# Mutating an antibody against an MmcQ/YjbR protein

The surface this antibody covered was a patch of beta strands flanked by loops and a helical stretch, mixing positively charged side chains with exposed aromatic rings and leucines. It belonged to an MmcQ/YjbR family DNA-binding protein from Hyphomicrobiales. All structures and binding effects described here were computed, not measured.

Target sequence: MTPQDVRRIALALPEAIESQHLGRPEFRSGGKTFATLPDEQRVVLRLHHAQQERLVRIDPARFAPATGGFGQLGWTSLSLAGADEAALQEALKMAWRNVAPKSAIFRLRASV

Starting antibody Fv: VH: QITLKESGPTLVKPTQTLTLTCTVSGFSLTSYLVHWIRQPPGKALEWLGVISDEGIKKYNAAFMSRLTITKDNSKNQVVLTMNNMDPVDTATYYCARSTEYDEVFDYWGQGTLVTVSS VL: DIQMTQSPSSLSASVGDRVTITCKASQDIDNELAWYQQKPGKAPKLLIYDADKRVTGVPDRFSGSGYGTDFTFTISSLQPEDIATYFCQQYYSSPLTFGQGTKLEIK

Antibody residues carry H: for the heavy chain or L: for the light chain, and unprefixed residues belong to the target. Numbering is sequential along each chain rather than following an antibody scheme. In each round, a script mutated the best design so far, called the baseline.

## Round 1: H:E54D

H:E54, in CDR-H2, formed a salt bridge with the target's R46. On a quick pass, shortening it to aspartate seemed to leave predicted binding about the same. H:D54 kept the bridge, suggesting that either acid could reach the arginine. The starting design remained the baseline.

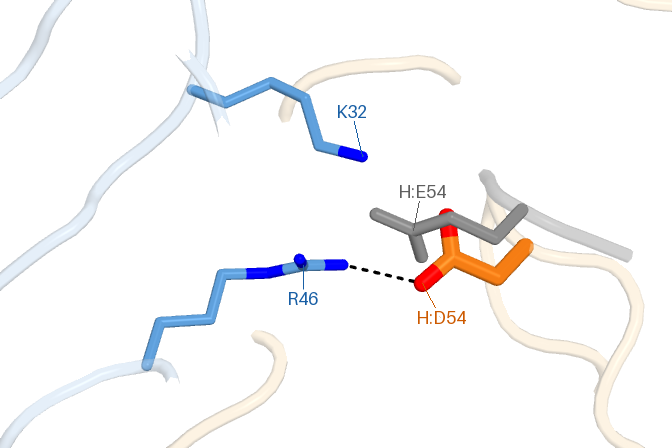
H:E54D near K32 and R46, with the old side chain in gray, the new one in orange and target residues in blue. The close-ups each come from a single predicted structure, whose polar contacts are dashed; a bond that most other predictions lack is treated as absent in the text.

## Round 2: H:E100P

In CDR-H3, H:E100 made a salt bridge with R46 and rested against W75. H:E100P was a large loss for predicted binding, and the antibody could no longer be placed reliably on the target. Proline removes the charge and constrains the backbone, and either could have been responsible.

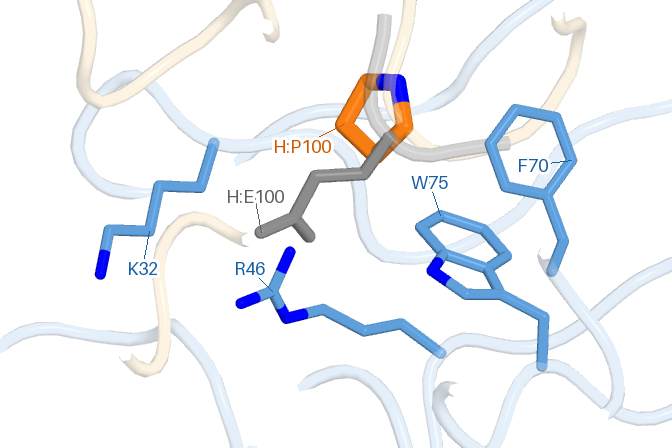
H:E100P with target residues K32, R46, F70 and W75.

## Round 3: H:E100V

The same glutamate, next to R46 and W75, became a small, branched valine. For H:E100V, the computed verdict was strongly unfavorable. Again no trustworthy binding arrangement emerged, hinting that the problem went beyond proline's unusual backbone.

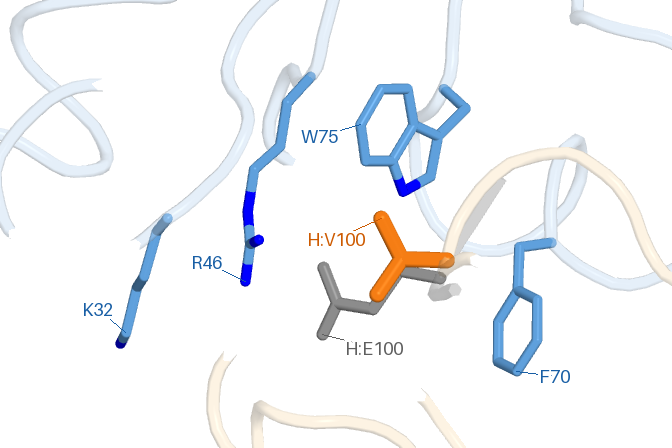
H:E100V with target residues K32, R46, F70 and W75.

## Round 4: H:E100L

Leucine, closer to glutamate in size, next replaced the side chain that met R46 and W75. With H:E100L, the antibody was predicted to bind far worse. Its placement was uncertain here too. Hydrophobic bulk apparently could not stand in for the carboxylate, and the baseline kept H:E100.

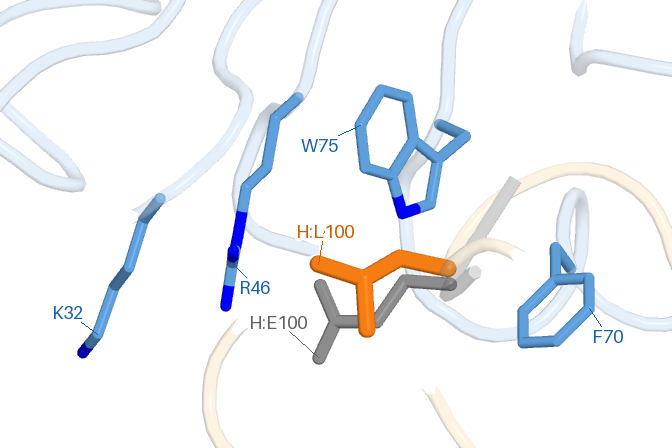
H:E100L with target residues K32, R46, F70 and W75.

## Round 5: H:R97N

H:R97, at the base of CDR-H3, only grazed the target's H21. At first look, H:R97N seemed to hurt modelled binding, and it was dropped. The asparagine made no lasting target contact, and H:V50 lost its packing against F70. The arginine may have helped shape the binding loops from within the antibody.

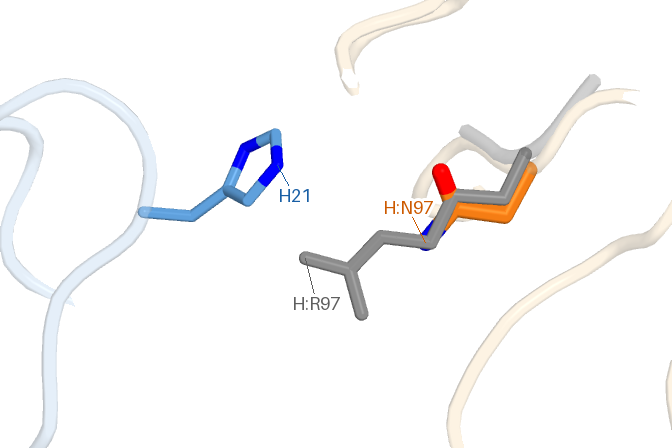
H:R97N with the target's H21.

## Round 6: H:K58L

H:K58, in CDR-H2, hydrogen-bonded to the backbone of G69 and lay against F70 and L73. H:K58L was a predicted gain for binding and became the baseline. Leucine gave up the hydrogen bond and nestled against G69, F70 and L73. This greasy helical patch probably suited a nonpolar side chain better than a lysine, whose charge is costly to pull out of water.

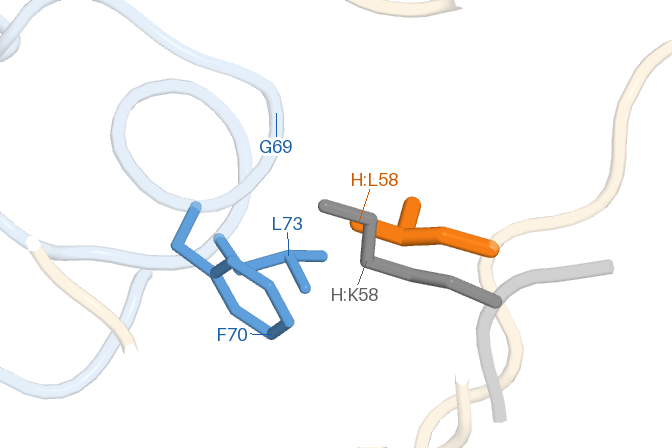
H:K58L with target residues G69, F70 and L73.

## Round 7: H:E100P

In the new baseline, H:E100 bridged to R46, touched F70 and W75, and hydrogen-bonded to W75. Looking at H:E100P in this setting, the predicted verdict was strongly unfavorable.

Proline sat against W75 and made a backbone hydrogen bond to it, but the salt bridge was gone. H:V50, H:S52 and H:L58 all came off F70. New contacts, H:S52 with L73, H:L58 with Q72 and H:V104 with L22, apparently could not make up for the lost charge and packing.

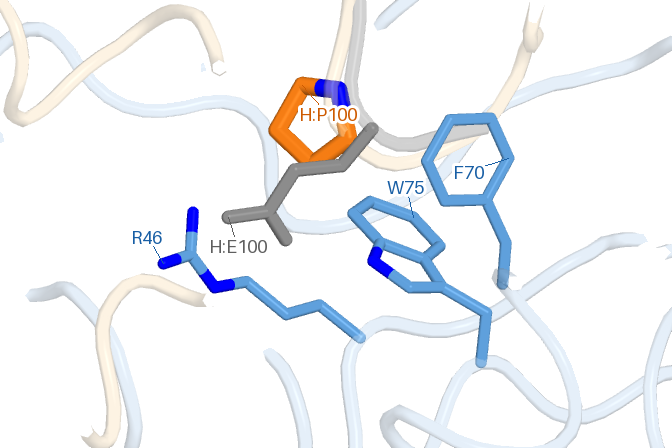
H:E100P with target residues R46, F70 and W75.

## Round 8: L:Y49M and L:S93D

The framework residue L:Y49 leaned on the target's L22 and hydrogen-bonded to its backbone, while L:S93 in CDR-L3 brushed G68. With L:Y49M and L:S93D together, the antibody was expected to bind much worse. No dependable model of the complex resulted. Methionine lacks tyrosine's ring and hydroxyl, a plausible cost, but the added charge at L:S93D could also have mattered.

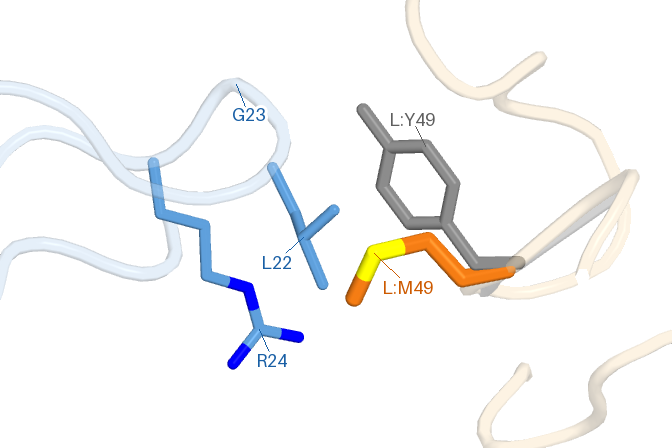
L:Y49M with target residues L22, G23 and R24.

## Round 9: H:E54Q

In this baseline, H:E54 made only glancing contact with R46 and H48. A quick read of H:E54Q, which swapped acid for amide, showed a steep fall in predicted binding.

Glutamine skimmed the same residues. Elsewhere, H:V50, H:S52 and H:E100 lost their hold on F70, while H:E100 gained a backbone hydrogen bond to W75 and H:V104 reached L22. The local contacts did not explain the fall, but aspartate's earlier tolerance suggested that negative charge near R46 mattered.

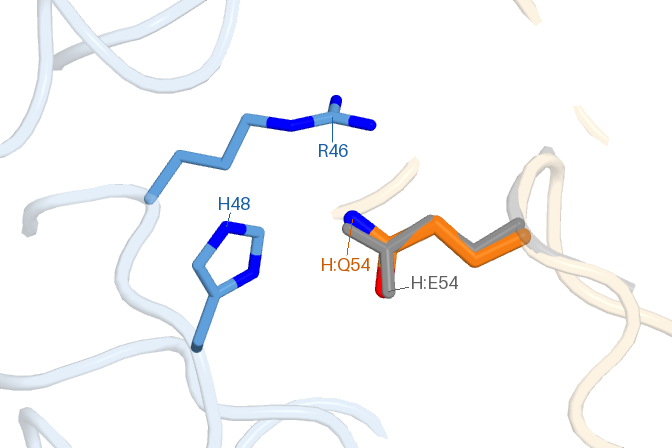
H:E54Q with target residues R46 and H48.

## Round 10: H:L33A

H:L33, in CDR-H1, pressed against F70. Trimming it to alanine was a gain for computed binding, and H:L33A joined H:K58L in the baseline. Alanine still touched F70, H:T30 gained a backbone hydrogen bond to K32, and H:D102 now packed against R24. The smaller side chain may have let neighboring loops settle closer to the target.

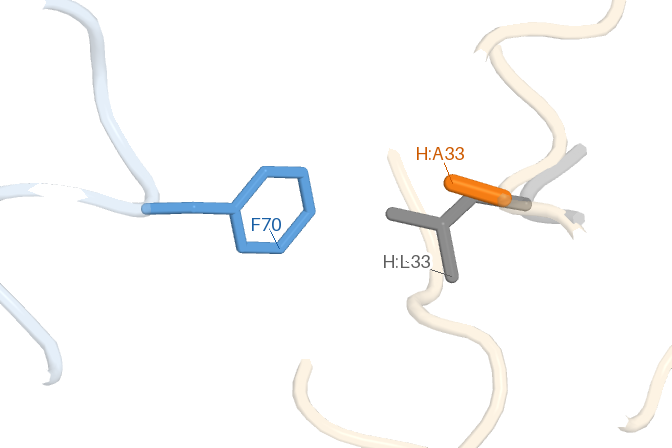
H:L33A with the target's F70.

## Round 11: H:D53G and H:Y101N

H:D53 in CDR-H2 formed salt bridges with K32 and R46. H:Y101 in CDR-H3 hydrogen-bonded to E26 and lay across T33, T36 and W75. For H:D53G with H:Y101N, the modelled verdict was heavily unfavorable, and the antibody had no convincing placement. Losing the acid, the aromatic ring or both could have done this, since the mutations came together.

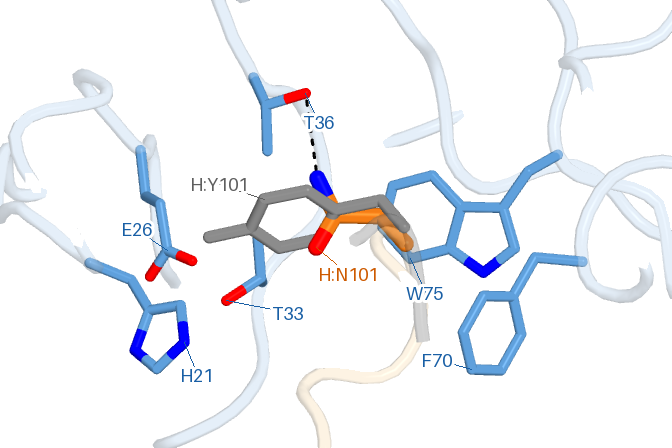
H:Y101N with target residues H21, E26, T33, T36, F70 and W75.

## Round 12: H:S52R

The small H:S52 in CDR-H2 sat against F70. Once it became arginine, the antibody was predicted to bind worse. H:R52 still touched F70 but brought its positive charge close to R46, making repulsion a likely cause. H:D53 lost its bridge to R46, H:T30 its bond to K32 and H:L58 its contact with F70, although H:E100 gained a backbone hydrogen bond to W75.

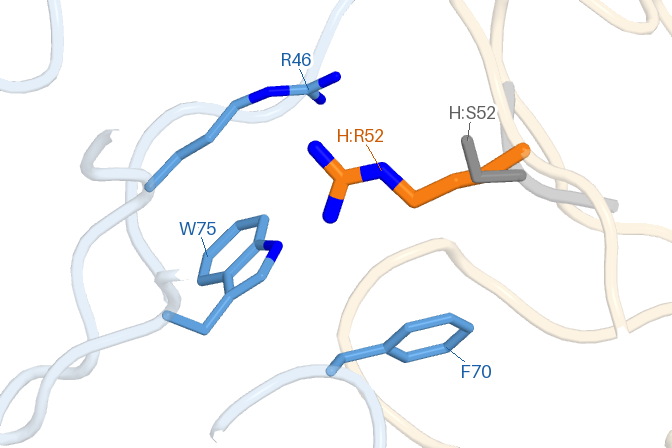
H:S52R with target residues R46, F70 and W75.

## Round 13: H:D106W

H:D106, late in CDR-H3, scarcely reached the target's H21 and L22. On a quick pass, H:D106W seemed to hurt predicted binding badly. Tryptophan lay against L22, and H:D102 shifted its packing from R24 to H21. Those changes hardly explained so large a loss. Perhaps the bulky ring, or the missing charge, disturbed the base of the loop.

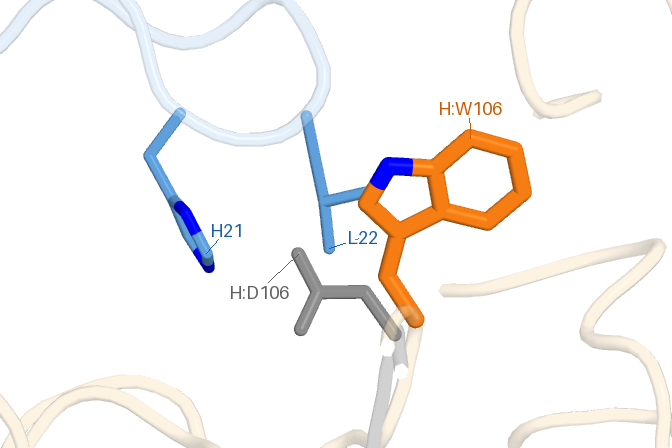
H:D106W with target residues H21 and L22.

## Round 14: H:S52F and H:E103L

H:S52 and the CDR-H3 residue H:E103 both touched F70, and H:E103 also hydrogen-bonded to the backbone of G69. Together, H:S52F and H:E103L were a loss for predicted binding.

The antibody adopted a different pose, with H:F52 against the target's K102 and S103, and H:L103 against its K102 and F106. The new hydrophobic side chains may have fitted poorly around F70, though neither could be blamed alone.

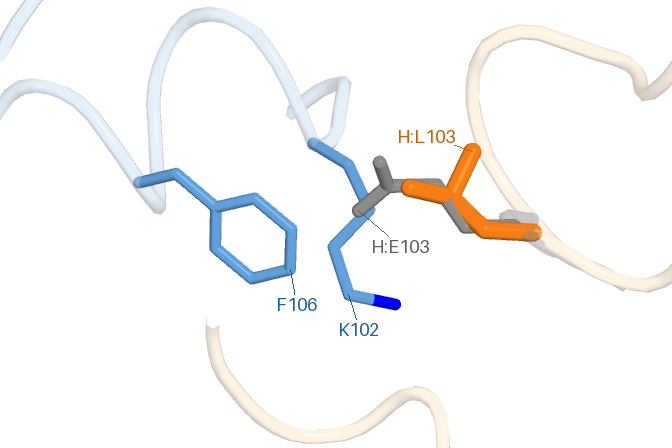
H:E103L with target residues K102 and F106, the old binder superimposed on the new pose.

## Round 15: H:D53N

H:D53, the salt-bridge partner of K32 and R46, became the similarly shaped but neutral asparagine. Looking at H:D53N, the computed verdict was unfavorable. H:N53 merely brushed R46, and H:T30 lost its backbone bond to K32. With shape so nearly preserved, the missing charge was the likely reason.

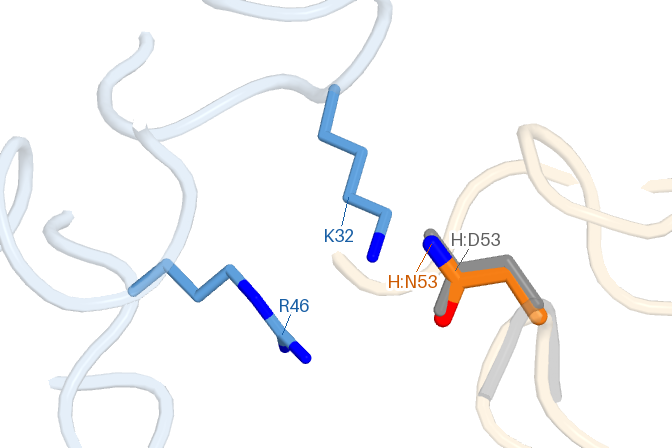
H:D53N with target residues K32 and R46.

## Round 16: H:L58Y

H:L58 covered G69, F70 and L73. With tyrosine in its place, the antibody was expected to bind about equally well. H:Y58 covered the same residues, while H:E54 gained packing against K32 and H:D102 lost its packing against R24. An aromatic ring seemed to serve this patch as well as leucine, which stayed in the baseline.

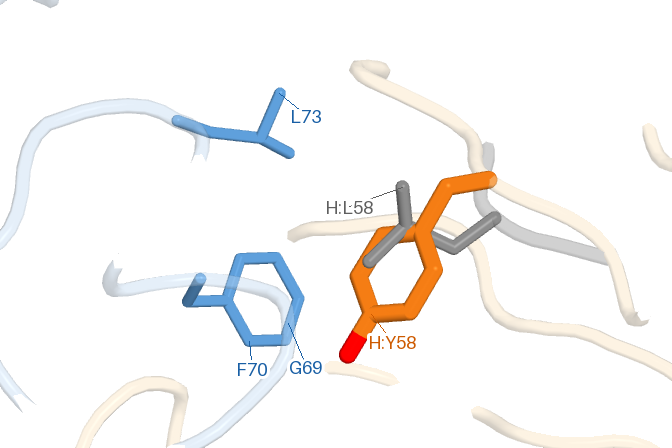
H:L58Y with target residues G69, F70 and L73.

## Round 17: H:E54D and H:D102S

H:E54 now bridged to R46, and H:D102 in CDR-H3 both lay against R24 and formed a salt bridge with it. At a glance, H:E54D with H:D102S seemed to help predicted binding, and both entered the baseline.

H:D54 kept its bridge, while H:S102 only skimmed R24. H:D106 gained packing against L22, and H:A33 came off F70. These contacts offered no clear explanation. H:E54D alone had been neutral, but in an earlier baseline, so the credit belonged to the pair.

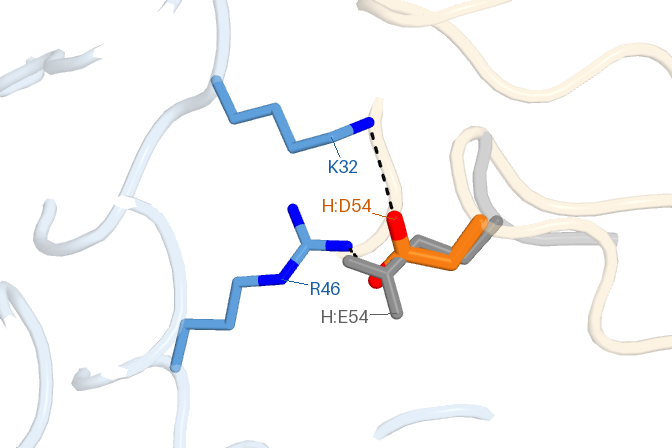
H:E54D with target residues K32 and R46.

## Round 18: L:S94Q

L:S94, in CDR-L3, lightly touched G68 and G69. L:S94Q was roughly neutral for modelled binding and was not kept. The longer glutamine rested on G69, but that contact probably added too little to matter.

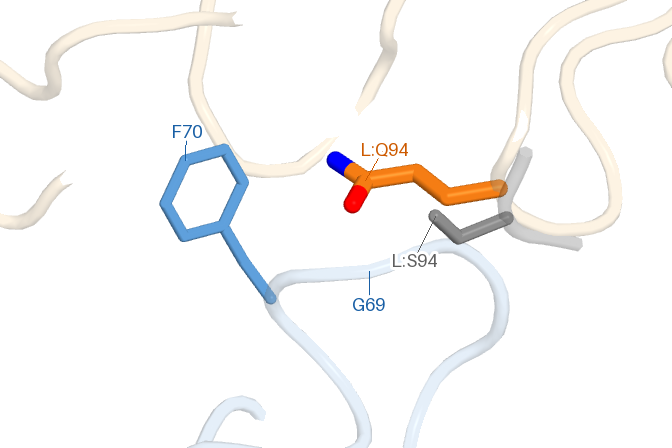
L:S94Q with target residues G69 and F70.

## The final design

The best design came from round 17 and carried H:L33A, H:E54D, H:K58L and H:D102S. It was predicted to bind far better than the start, with a confidently modelled interface.

Final sequence: VH: QITLKESGPTLVKPTQTLTLTCTVSGFSLTSYAVHWIRQPPGKALEWLGVISDDGIKLYNAAFMSRLTITKDNSKNQVVLTMNNMDPVDTATYYCARSTEYSEVFDYWGQGTLVTVSS VL: DIQMTQSPSSLSASVGDRVTITCKASQDIDNELAWYQQKPGKAPKLLIYDADKRVTGVPDRFSGSGYGTDFTFTISSLQPEDIATYFCQQYYSSPLTFGQGTKLEIK

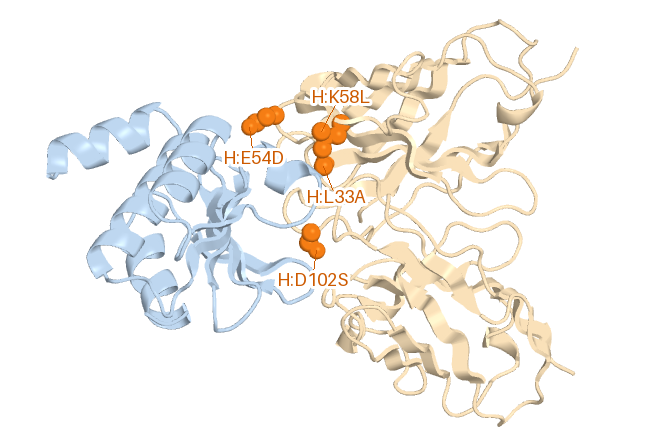
The whole final complex, with the target in pale blue, the binder in pale orange and side chains that differ from the start as orange spheres.

## What this target wants from a binder

The predictions favored acids facing K32 and R46: aspartate at H:53, either aspartate or glutamate at H:54, and glutamate at H:100, which also met F70 and W75. Every uncharged replacement tried at these positions lowered predicted binding, as did a nearby arginine at H:52.

Around F70 and L73, they favored an uncharged packing residue at H:58, leucine or tyrosine, alongside small side chains: alanine at H:33 and serine at H:52. They also favored designs that kept H:Y101 across the strands and L:Y49 against L22, though these tyrosines were only changed together with other residues.

Finally, the predictions argued against judging a residue by its target contacts alone. Replacing the lightly engaged H:R97 with asparagine or H:D106 with tryptophan was unfavorable, so both looked worth keeping, whereas the salt bridge to R24 was absent from the design predicted to bind best.